# Side chains at the interface of a minibinder and an anticodon-binding domain

## The starting interface

The target is an aminoacyl-tRNA synthetase class I anticodon-binding domain-containing protein from a Vulcanimicrobiota bacterium, possibly just one domain of it. All structures and binding effects described here are computed, and none is measured.

Target sequence: MSDHVETLDQLPALAAQVLHDDVRVEPSGKDALAPPEARAMVEELAATADANGDRATLAAATTKDSLVQLGAKHGVKGRALYRPIRIAATGEEHGVELPILLPLLGSRRLAARIRSALTQV

Starting design, a 70-residue minibinder: SSLRKAMKELAKQIREATAGMSPKEYKRARKGWRALLMIFVKRAAKEAGEWDEWKDLSLEELLEKLKKES

The two are predicted to dock like this:
């Protein structure tokens, strides 16, 4: 198949993380959502998205400082904080910084991705 | 084109998100949003032979330019 398709699929994986509705959790990432605290943390993030249906309020709720506070509530920081969220929101180990990415997804897509990812583990 | 539509939609999403940020939070996110938007812009502008017109624009200039284009 031609690698010159003129669709968003030609954009870097980075751009695809923002624009597509579905996530598929890579097998290597499934352990990120195994710990109970990681699952509880991303479930709370999905609830935060539900409560902040406007992108502006979602952006205020998903800043770096807000994510650090979410992690502290669940006893995690650093990689233990960011990796479960990245896997739940994108299905991938790497990508756009979370405070840049999460508000752009919007509340509907963010919550749906998290809940979908949780069913895949 | 679908690429230009994606650029305009991404710019709209960024504008909507900025209304929820303090100046400090905005400053932290500004570079990241510009970098992300530029992935789309660079592709489209190079295809059109216009990259020099776009390559040095700030995030704010990019957002304004994309808002004016219908």
């Amino acid at each position: 198949m031609s690698d010159h398709v003129e669709t968003l699929d030609q954009l870097p994986a980075l751009a695809a993380q923002v624009l597509h509705d579905d996530v598929r959790v890579e097998p290597s990432g499934k352990d990120a959502l195994a710990p109970p605290e990681a699952r509880a943390m991303v479930e709370e993030l999905a609830a935060t998205a539900d409560a902040n249906g406007d992108r502006a309020t979602l952006a205020a709720a998903t800043t770096k400082d807000s994510l650090v506070q979410l992690g502290a509530k669940h006893g995690v920081k650093g990689r233990a904080l960011y990796r479960p969220i990245r896997i739940a929101a994108t299905g991938e180990e790497h990508g756009v910084e979370l405070p840049i990415l999460l508000p752009l997804l919007g509340s509907r897509r963010l919550a749906a991705r998290i809940r979908s990812a949780l069913t895949q583990v | 084109s679908s690429l230009r539509k994606a650029m305009k939609e991404l710019a709209k999403q960024i504008r909507e998100a900025t209304a929820g940020m303090s100046p400090k939070e905005y400053k932290r996110a500004r570079k990241g949003w510009r970098a992300l938007l530029m992935i789309f812009v660079k592709r489209a502008a190079k295809e059109a032979g216009e990259w020099d017109e776009w390559k040095d624009l700030s995030l704010e200039e990019l957002l304004e330019k994309l808002k004016k284009e219908s």

The binder meets the target with two helices. On helix 1, Q13, E16 and A17 lie against target R55, with E16 forming a salt bridge, while Q13 and I14 touch target L104. On helix 2, E25 rests on target T63 and R28 pairs with target D65. Binder W33 covers target I100 and L104, and L36, I39 and F40 meet a hydrophobic patch formed by target L11, L14 and A15.

Each design is compared with its parent, the best design up to that point. Changes always refer to binder residues.

## The hydrophobic patch and the surface around target R55

Design 1 is A19V+F40L+R43L. In the parent, A19 on helix 1 grazes target A56, while on helix 2 F40 rests on target L11 and A15 and R43 just reaches L11. The combination is predicted to be harmless but no improvement, so the parent stays. V19 brushes target A56 and T57, L40 keeps only A15, and L43 finds target P12. The binder shifts, losing the Q13 and A17 contacts with target R55 and the R28 salt bridge. New nonpolar contact may roughly offset these losses.

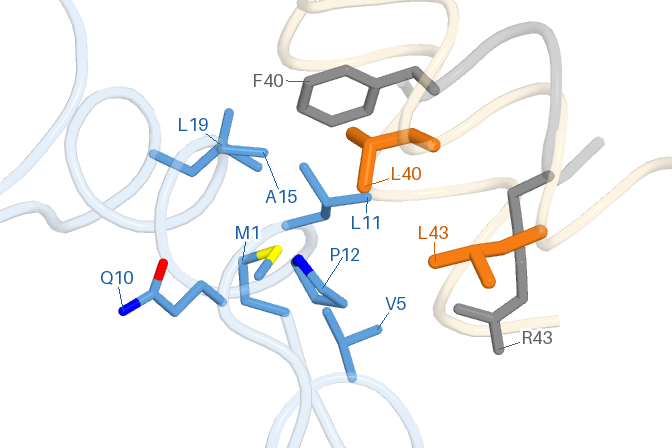
F40L and R43L near target L11, P12 and A15, with old side chains in gray, new ones in orange and target residues in blue. Only one of the repeated predictions is pictured each time, with dashes for its possible hydrogen bonds; some don't hold up in repeat predictions, and the text doesn't count them.

Design 2, E16A+F40V, alters the salt-bridge partner of target R55 and the ring lying on target L11 and A15. The predicted effect is strongly negative, and no reliable bound arrangement emerges. Alanine cannot pair with arginine, and valine has less reach than phenylalanine or leucine, so either change could be responsible.

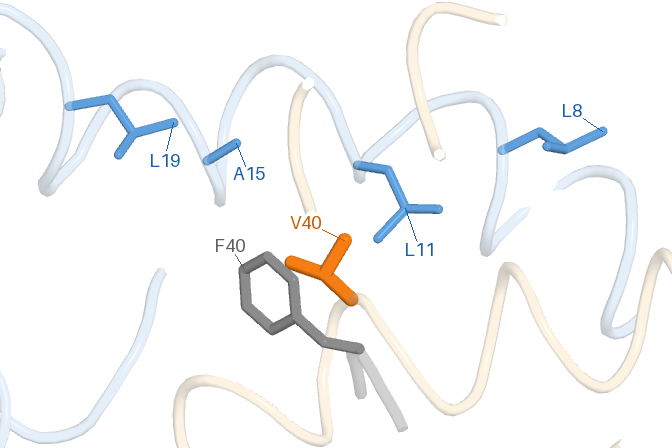
F40V beside target L8, L11, A15 and L19.

Design 3 is Q13L+E16K+W33A. Q13 touches target R55 and L104, E16 pairs with R55, and W33 covers target I100 and L104 while hydrogen bonding to the I100 backbone. The set is predicted to destabilize the complex severely, leaving the binder's position uncertain. Lysine brings a like charge toward R55 and alanine removes a broad nonpolar surface, both plausible costs.

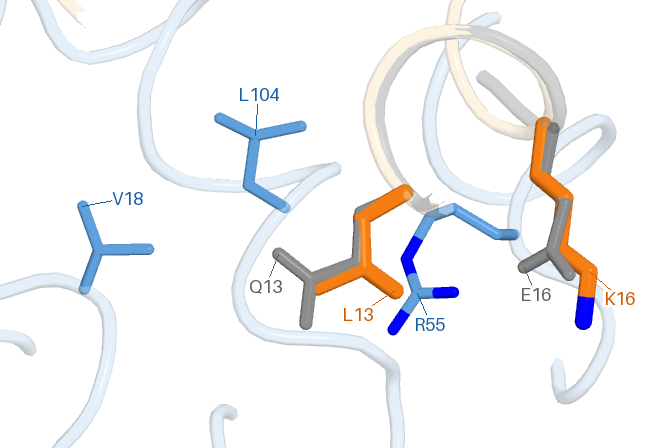
Q13L and E16K laid onto the parent's pose, near target V18, R55 and L104.

In design 4, I14T+L36V replaces the helix 1 residue on target L104 and the helix 2 residue on target L14. This is predicted to be very harmful, with no dependable docking. Threonine is smaller and more polar than isoleucine, and valine is shorter than leucine and less favorable in a helix, so the pair probably weakens the hydrophobic center.

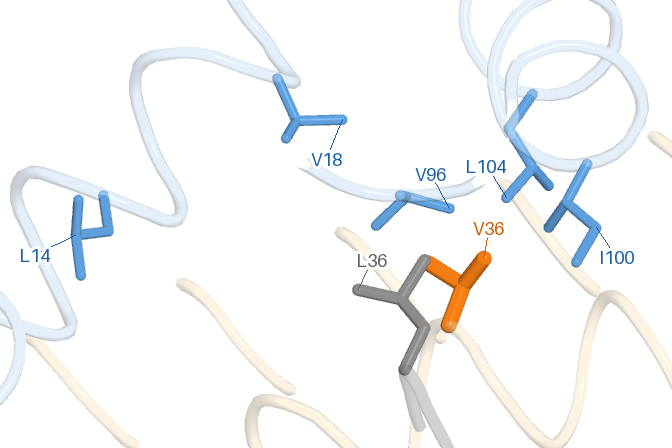
L36V among target L14, V18, V96, I100 and L104.

## The connecting loop and the start of helix 2

Design 5 is G20N+A29V. G20, in the loop between the helices, has only a glancing contact with target A56, as does A29 with target I100. The predicted effect is large and positive, and this design becomes the parent. N20 makes a backbone-to-backbone hydrogen bond with A56, and V29 lightly touches target P99, I100 and P103.

The binder also moves. Its E9 and L10 settle on target L19 and its E25 on target A59, while Q13 and E16 leave target R55, breaking the salt bridge. Valine suits the nonpolar surface it faces, but the gain may come from the overall repositioning and cannot be assigned to either change alone.

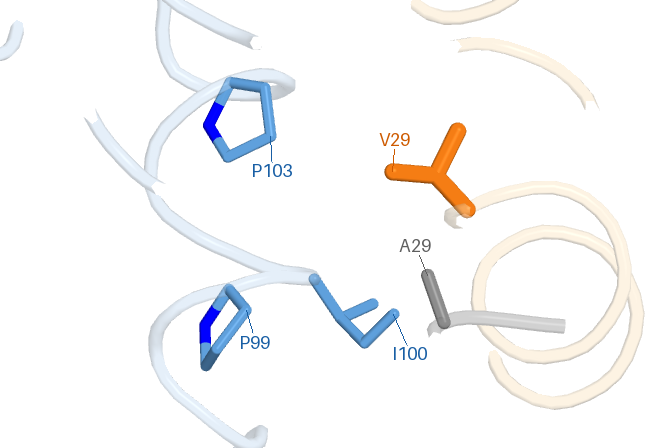
A29V next to target P99, I100 and P103.

## Helix 2 near target L11 and its neighbors on helix 1

Design 6 is L36G+F40W+R43H. In the new parent, L36 sits on target L14 and V18, F40 on target L11, L14 and A15, and R43 on target L8 and L11. The changes are predicted to destabilize the complex greatly, and no trustworthy pose remains. Glycine removes a side chain and tends to loosen helices, tryptophan may crowd the patch, and histidine lacks arginine's reach.

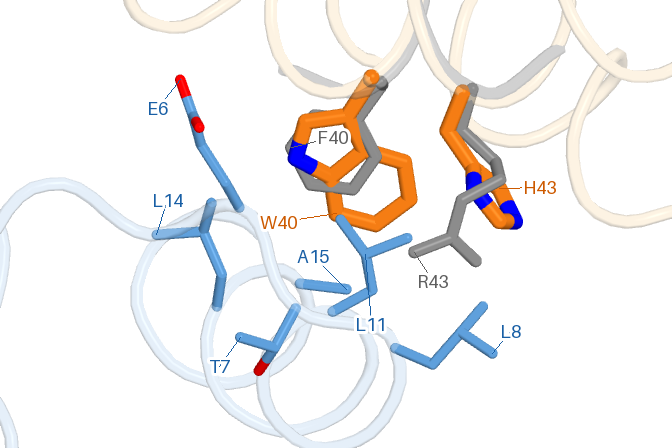
F40W and R43H laid onto the parent's pose, by target L8, L11, L14 and A15.

Design 7, A17R+F40Y, changes an alanine that skims target R55 and P103, along with the ring on target L11, L14 and A15. The pair is predicted to be highly harmful, and the binder finds no clear placement. Arginine would put bulk and positive charge near R55, while tyrosine would bring a hydroxyl into nonpolar surroundings.

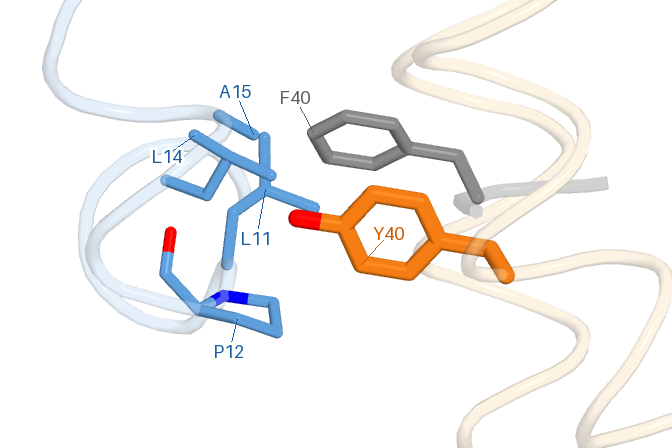
F40Y near target L11, P12, L14 and A15.

Design 8 is E9R+F40Y, which combines the same change on the hydrophobic patch with a charge reversal at E9, a residue lying against target L19. The predicted effect is sharply negative, again without a credible complex. The shared tyrosine is a suspect, perhaps because its hydroxyl is costly to bury, but it never appears alone.

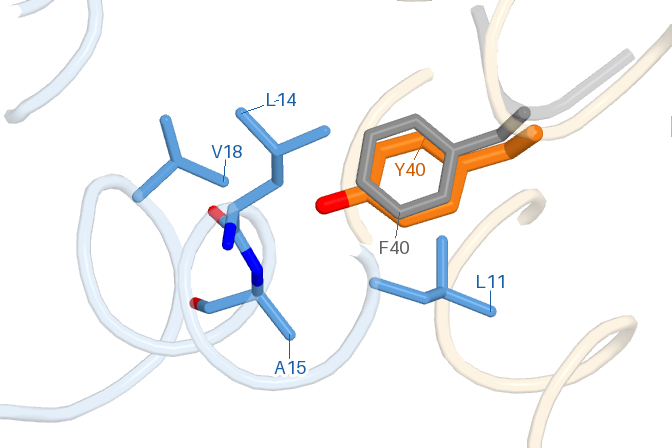
F40Y against target L11, L14, A15 and V18.

In design 9, M21Q+R43E replaces a loop methionine that brushes target A56 and A59 and the arginine on target L8 and L11. This is predicted to be very harmful, with no settled binding mode. Glutamate offers less nonpolar length than arginine and could be repelled by nearby target E6. Glutamine also makes the loop more polar.

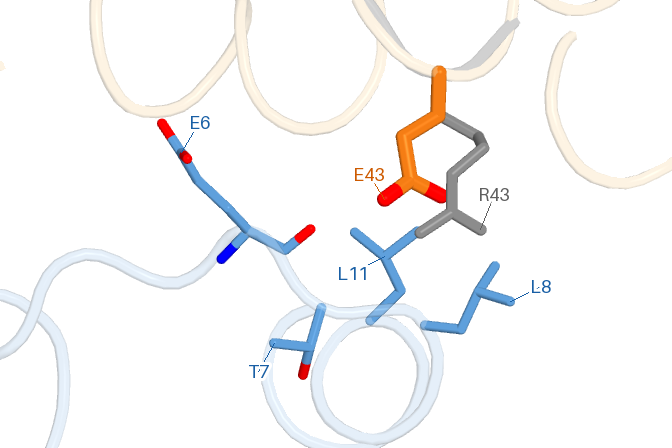
R43E laid onto the parent's pose, near target E6, T7, L8 and L11.

Design 10 is L10K+L36M. L10 contacts target L19, and L36 contacts target L14 and V18. A large destabilization of the complex is predicted, and the docking becomes unreliable. Lysine places a charge at a leucine-to-leucine contact, which seems the likelier cost, although flexible methionine may also fit less well.

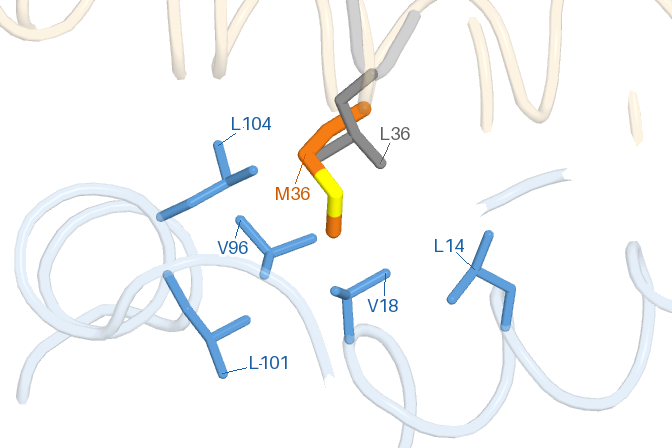
L36M among target L14, V18, V96, L101 and L104.

Design 11 is A17H+M21F+R43M. A17 lies at the edge of target R55 and P103, M21 at the edge of target A56 and A59, and R43 on target L8 and L11. The predicted effect is heavily negative, and no convincing pose appears. The lightly touching positions may have no room for rings, and the contribution of M43 cannot be separated from theirs.

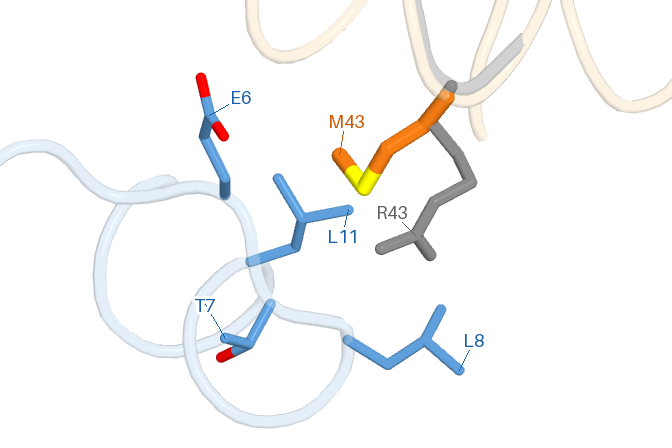
R43M laid onto the parent's pose, beside target E6, T7, L8 and L11.

Design 12, L10F+R43F, puts phenylalanine in place of the residue on target L19 and the one on target L8 and L11. It is predicted to be very harmful, although a bound pose persists. F10 spreads over target V18, L19 and L104, and F43 over target E6, T7, L8 and L11. Binder L3 reaches target L8, L36 trades target L14 for V96, and E25 loses a hydrogen bond to the backbone of target A60. The contacts do not readily explain so large a drop, and they show that touching more of the target need not improve a design.

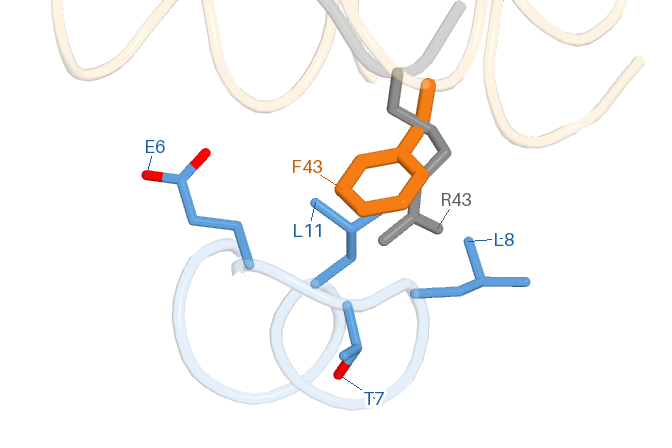
R43F against target E6, T7, L8 and L11.

Design 13 is F40M+R43N, at the positions that together cover target L8, L11, L14 and A15. The pair is predicted to destabilize the complex substantially. M40 retains only L14, and N43 touches target V5 instead of its former partners. Binder I39 loses V5, and the hydrogen bonds from Q13 and E25 to the backbones of target L104 and A60 disappear. Uncovering L8, L11 and A15 is a likely cause.

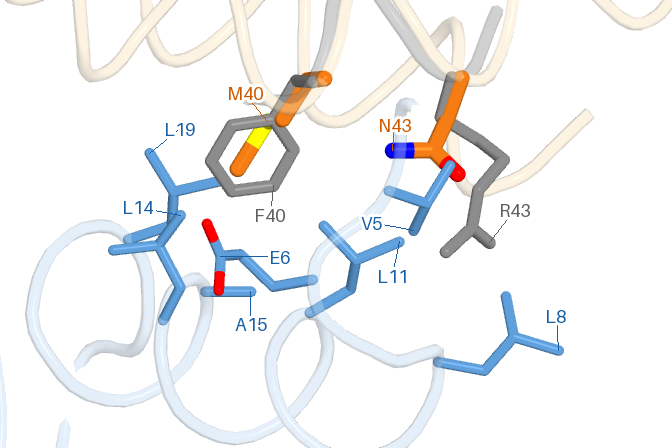
F40M and R43N near target V5, L8, L11, L14 and A15.

## The surfaces around target L19 and L104

Design 14 is A6E+W33F. A6 on helix 1 only grazes target L19, while W33 lies on target P103 and L104 and hydrogen bonds to the backbone of target I100. The changes are predicted to be helpful, and this design becomes the parent. E6 now rests against L19, and F33 sits on I100 and L104. The tryptophan hydrogen bond is gone, as is the one from E25 to target A60. The longer side chain at 6 and a compact ring at 33 may fit better, though their shares are unknown.

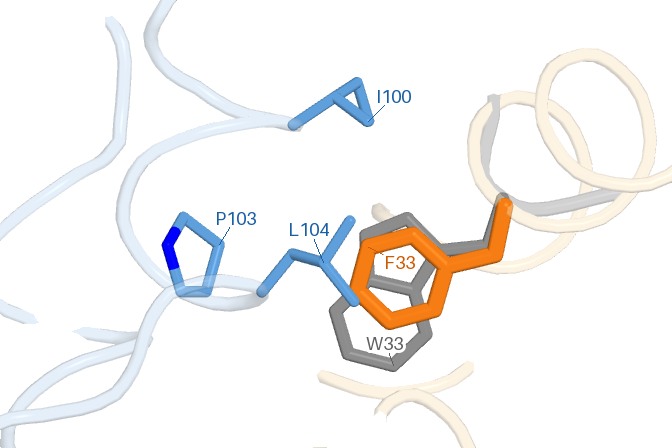
W33F beside target I100, P103 and L104.

Design 15 is F33L+K42H+R43M. F33 covers target I100 and L104, K42 has no lasting target contact, and R43 lies on target L8 and L11. The predicted effect is strongly negative, with no well-defined complex. Leucine may be too small to replace a ring at 33. M43 is also in design 11, so it remains another candidate.

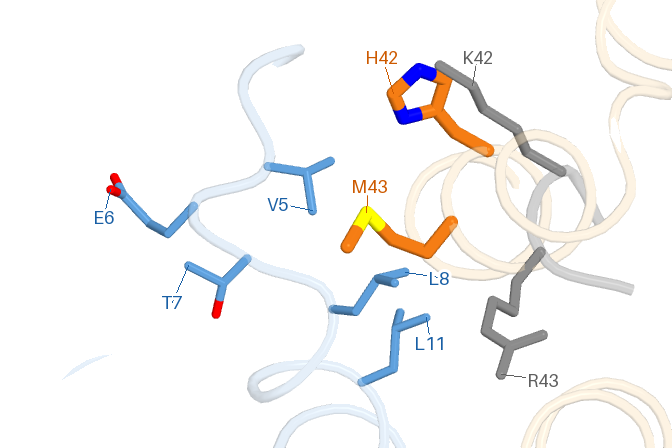
K42H and R43M near target V5, E6, T7, L8 and L11.

In design 16, E6A+A17G shortens the residue on target L19 and the one skimming target R55, P103 and L104. This is predicted to be severely harmful, and the binder's placement becomes doubtful. Earlier parents dock with alanine at 6, which points toward glycine loosening helix 1, although E6 could matter more alongside F33.

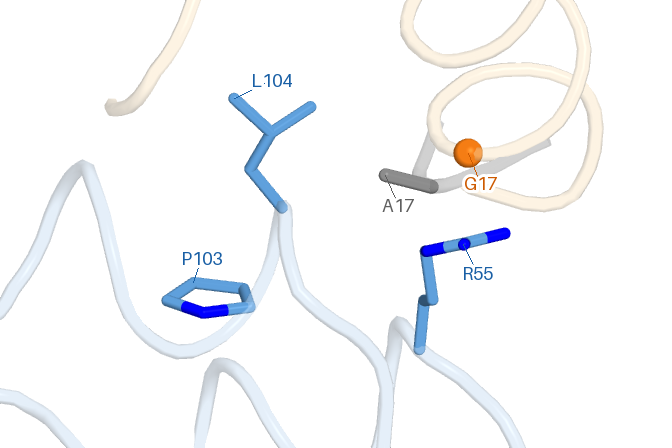
A17G near target R55, P103 and L104.

Design 17 is Q13A+N20G+A35S. Q13 lies on target L104 and hydrogen bonds to target R109 and the backbones of V18 and L104. N20 lightly touches target D54 and A56, and A35 has no steady contact. The set is predicted to stabilize the complex and is kept.

A13 fits against target R55 and L104, G20 grazes A56, and S35 still makes no steady contact. The binder shifts: E6 gains a hydrogen bond to target H20, I14 meets L104, and E16 returns to R55. Meanwhile L10, E25 and R28 lose their packing against target L19, A59 and T63, respectively. The smaller residue at 13 may let helix 1 seat better despite the lost hydrogen bonds, but its effect is not isolated.

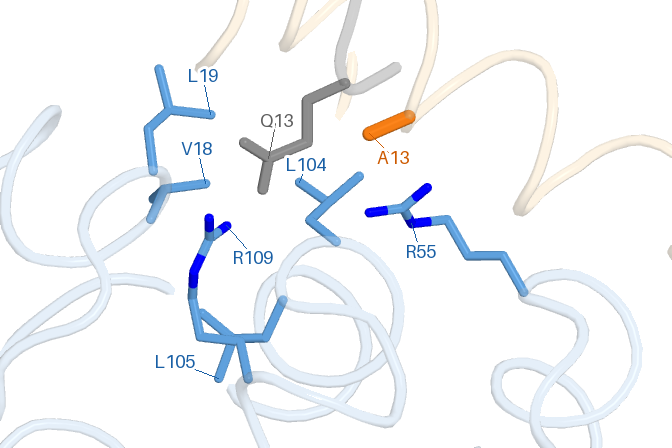
Q13A among target V18, L19, R55, L104 and R109.

## What the target wants from a binder

Design 17 is the best overall. It carries A6E+Q13A+A29V+W33F+A35S, with position 20 back to glycine. Its modelled interface is confident, and it is predicted to bind far better than the starting design.

Final sequence: SSLRKEMKELAKAIREATAGMSPKEYKRVRKGFRSLLMIFVKRAAKEAGEWDEWKDLSLEELLEKLKKES

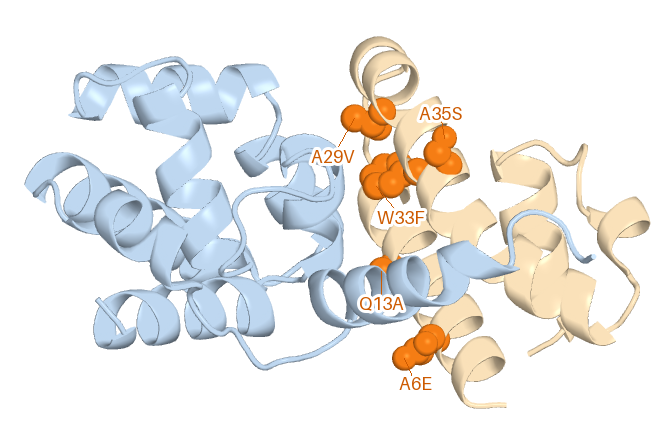
The final complex, with the target in pale blue, the binder in pale orange and side chains that differ from the start as orange spheres.

The predictions favor a hydrophobic center built from binder I14, V29 and F33 on target I100 and L104, extended by L36 on target V96 and I39 on target L14. Position 33 appears to need an aromatic ring, but not tryptophan's hydrogen bond. Further along helix 2, they favor F40 on target L11, A15 and L19, and the long side chain of R43 on target L8 and L11. Leucines at 40 and 43 are tolerated together in the starting background, while every other replacement there occurs in a much poorer design.

On helix 1, the predictions favor alanines at 13 and 17, close against target R55. Acidic residues suit the rim: E6 and E9 lie on target L19, E6 hydrogen bonds to target H20, and E16 pairs with R55. On helix 2, E25 rests on target T63 and R28 pairs with target D65.

They disfavor new positive charge facing target R55 or L19, glycine within the contacting helices, shorter side chains at 14 and 36, and tyrosine or tryptophan at 40. Because every design combines changes, these preferences are inferences from groups of changes rather than established effects of single residues.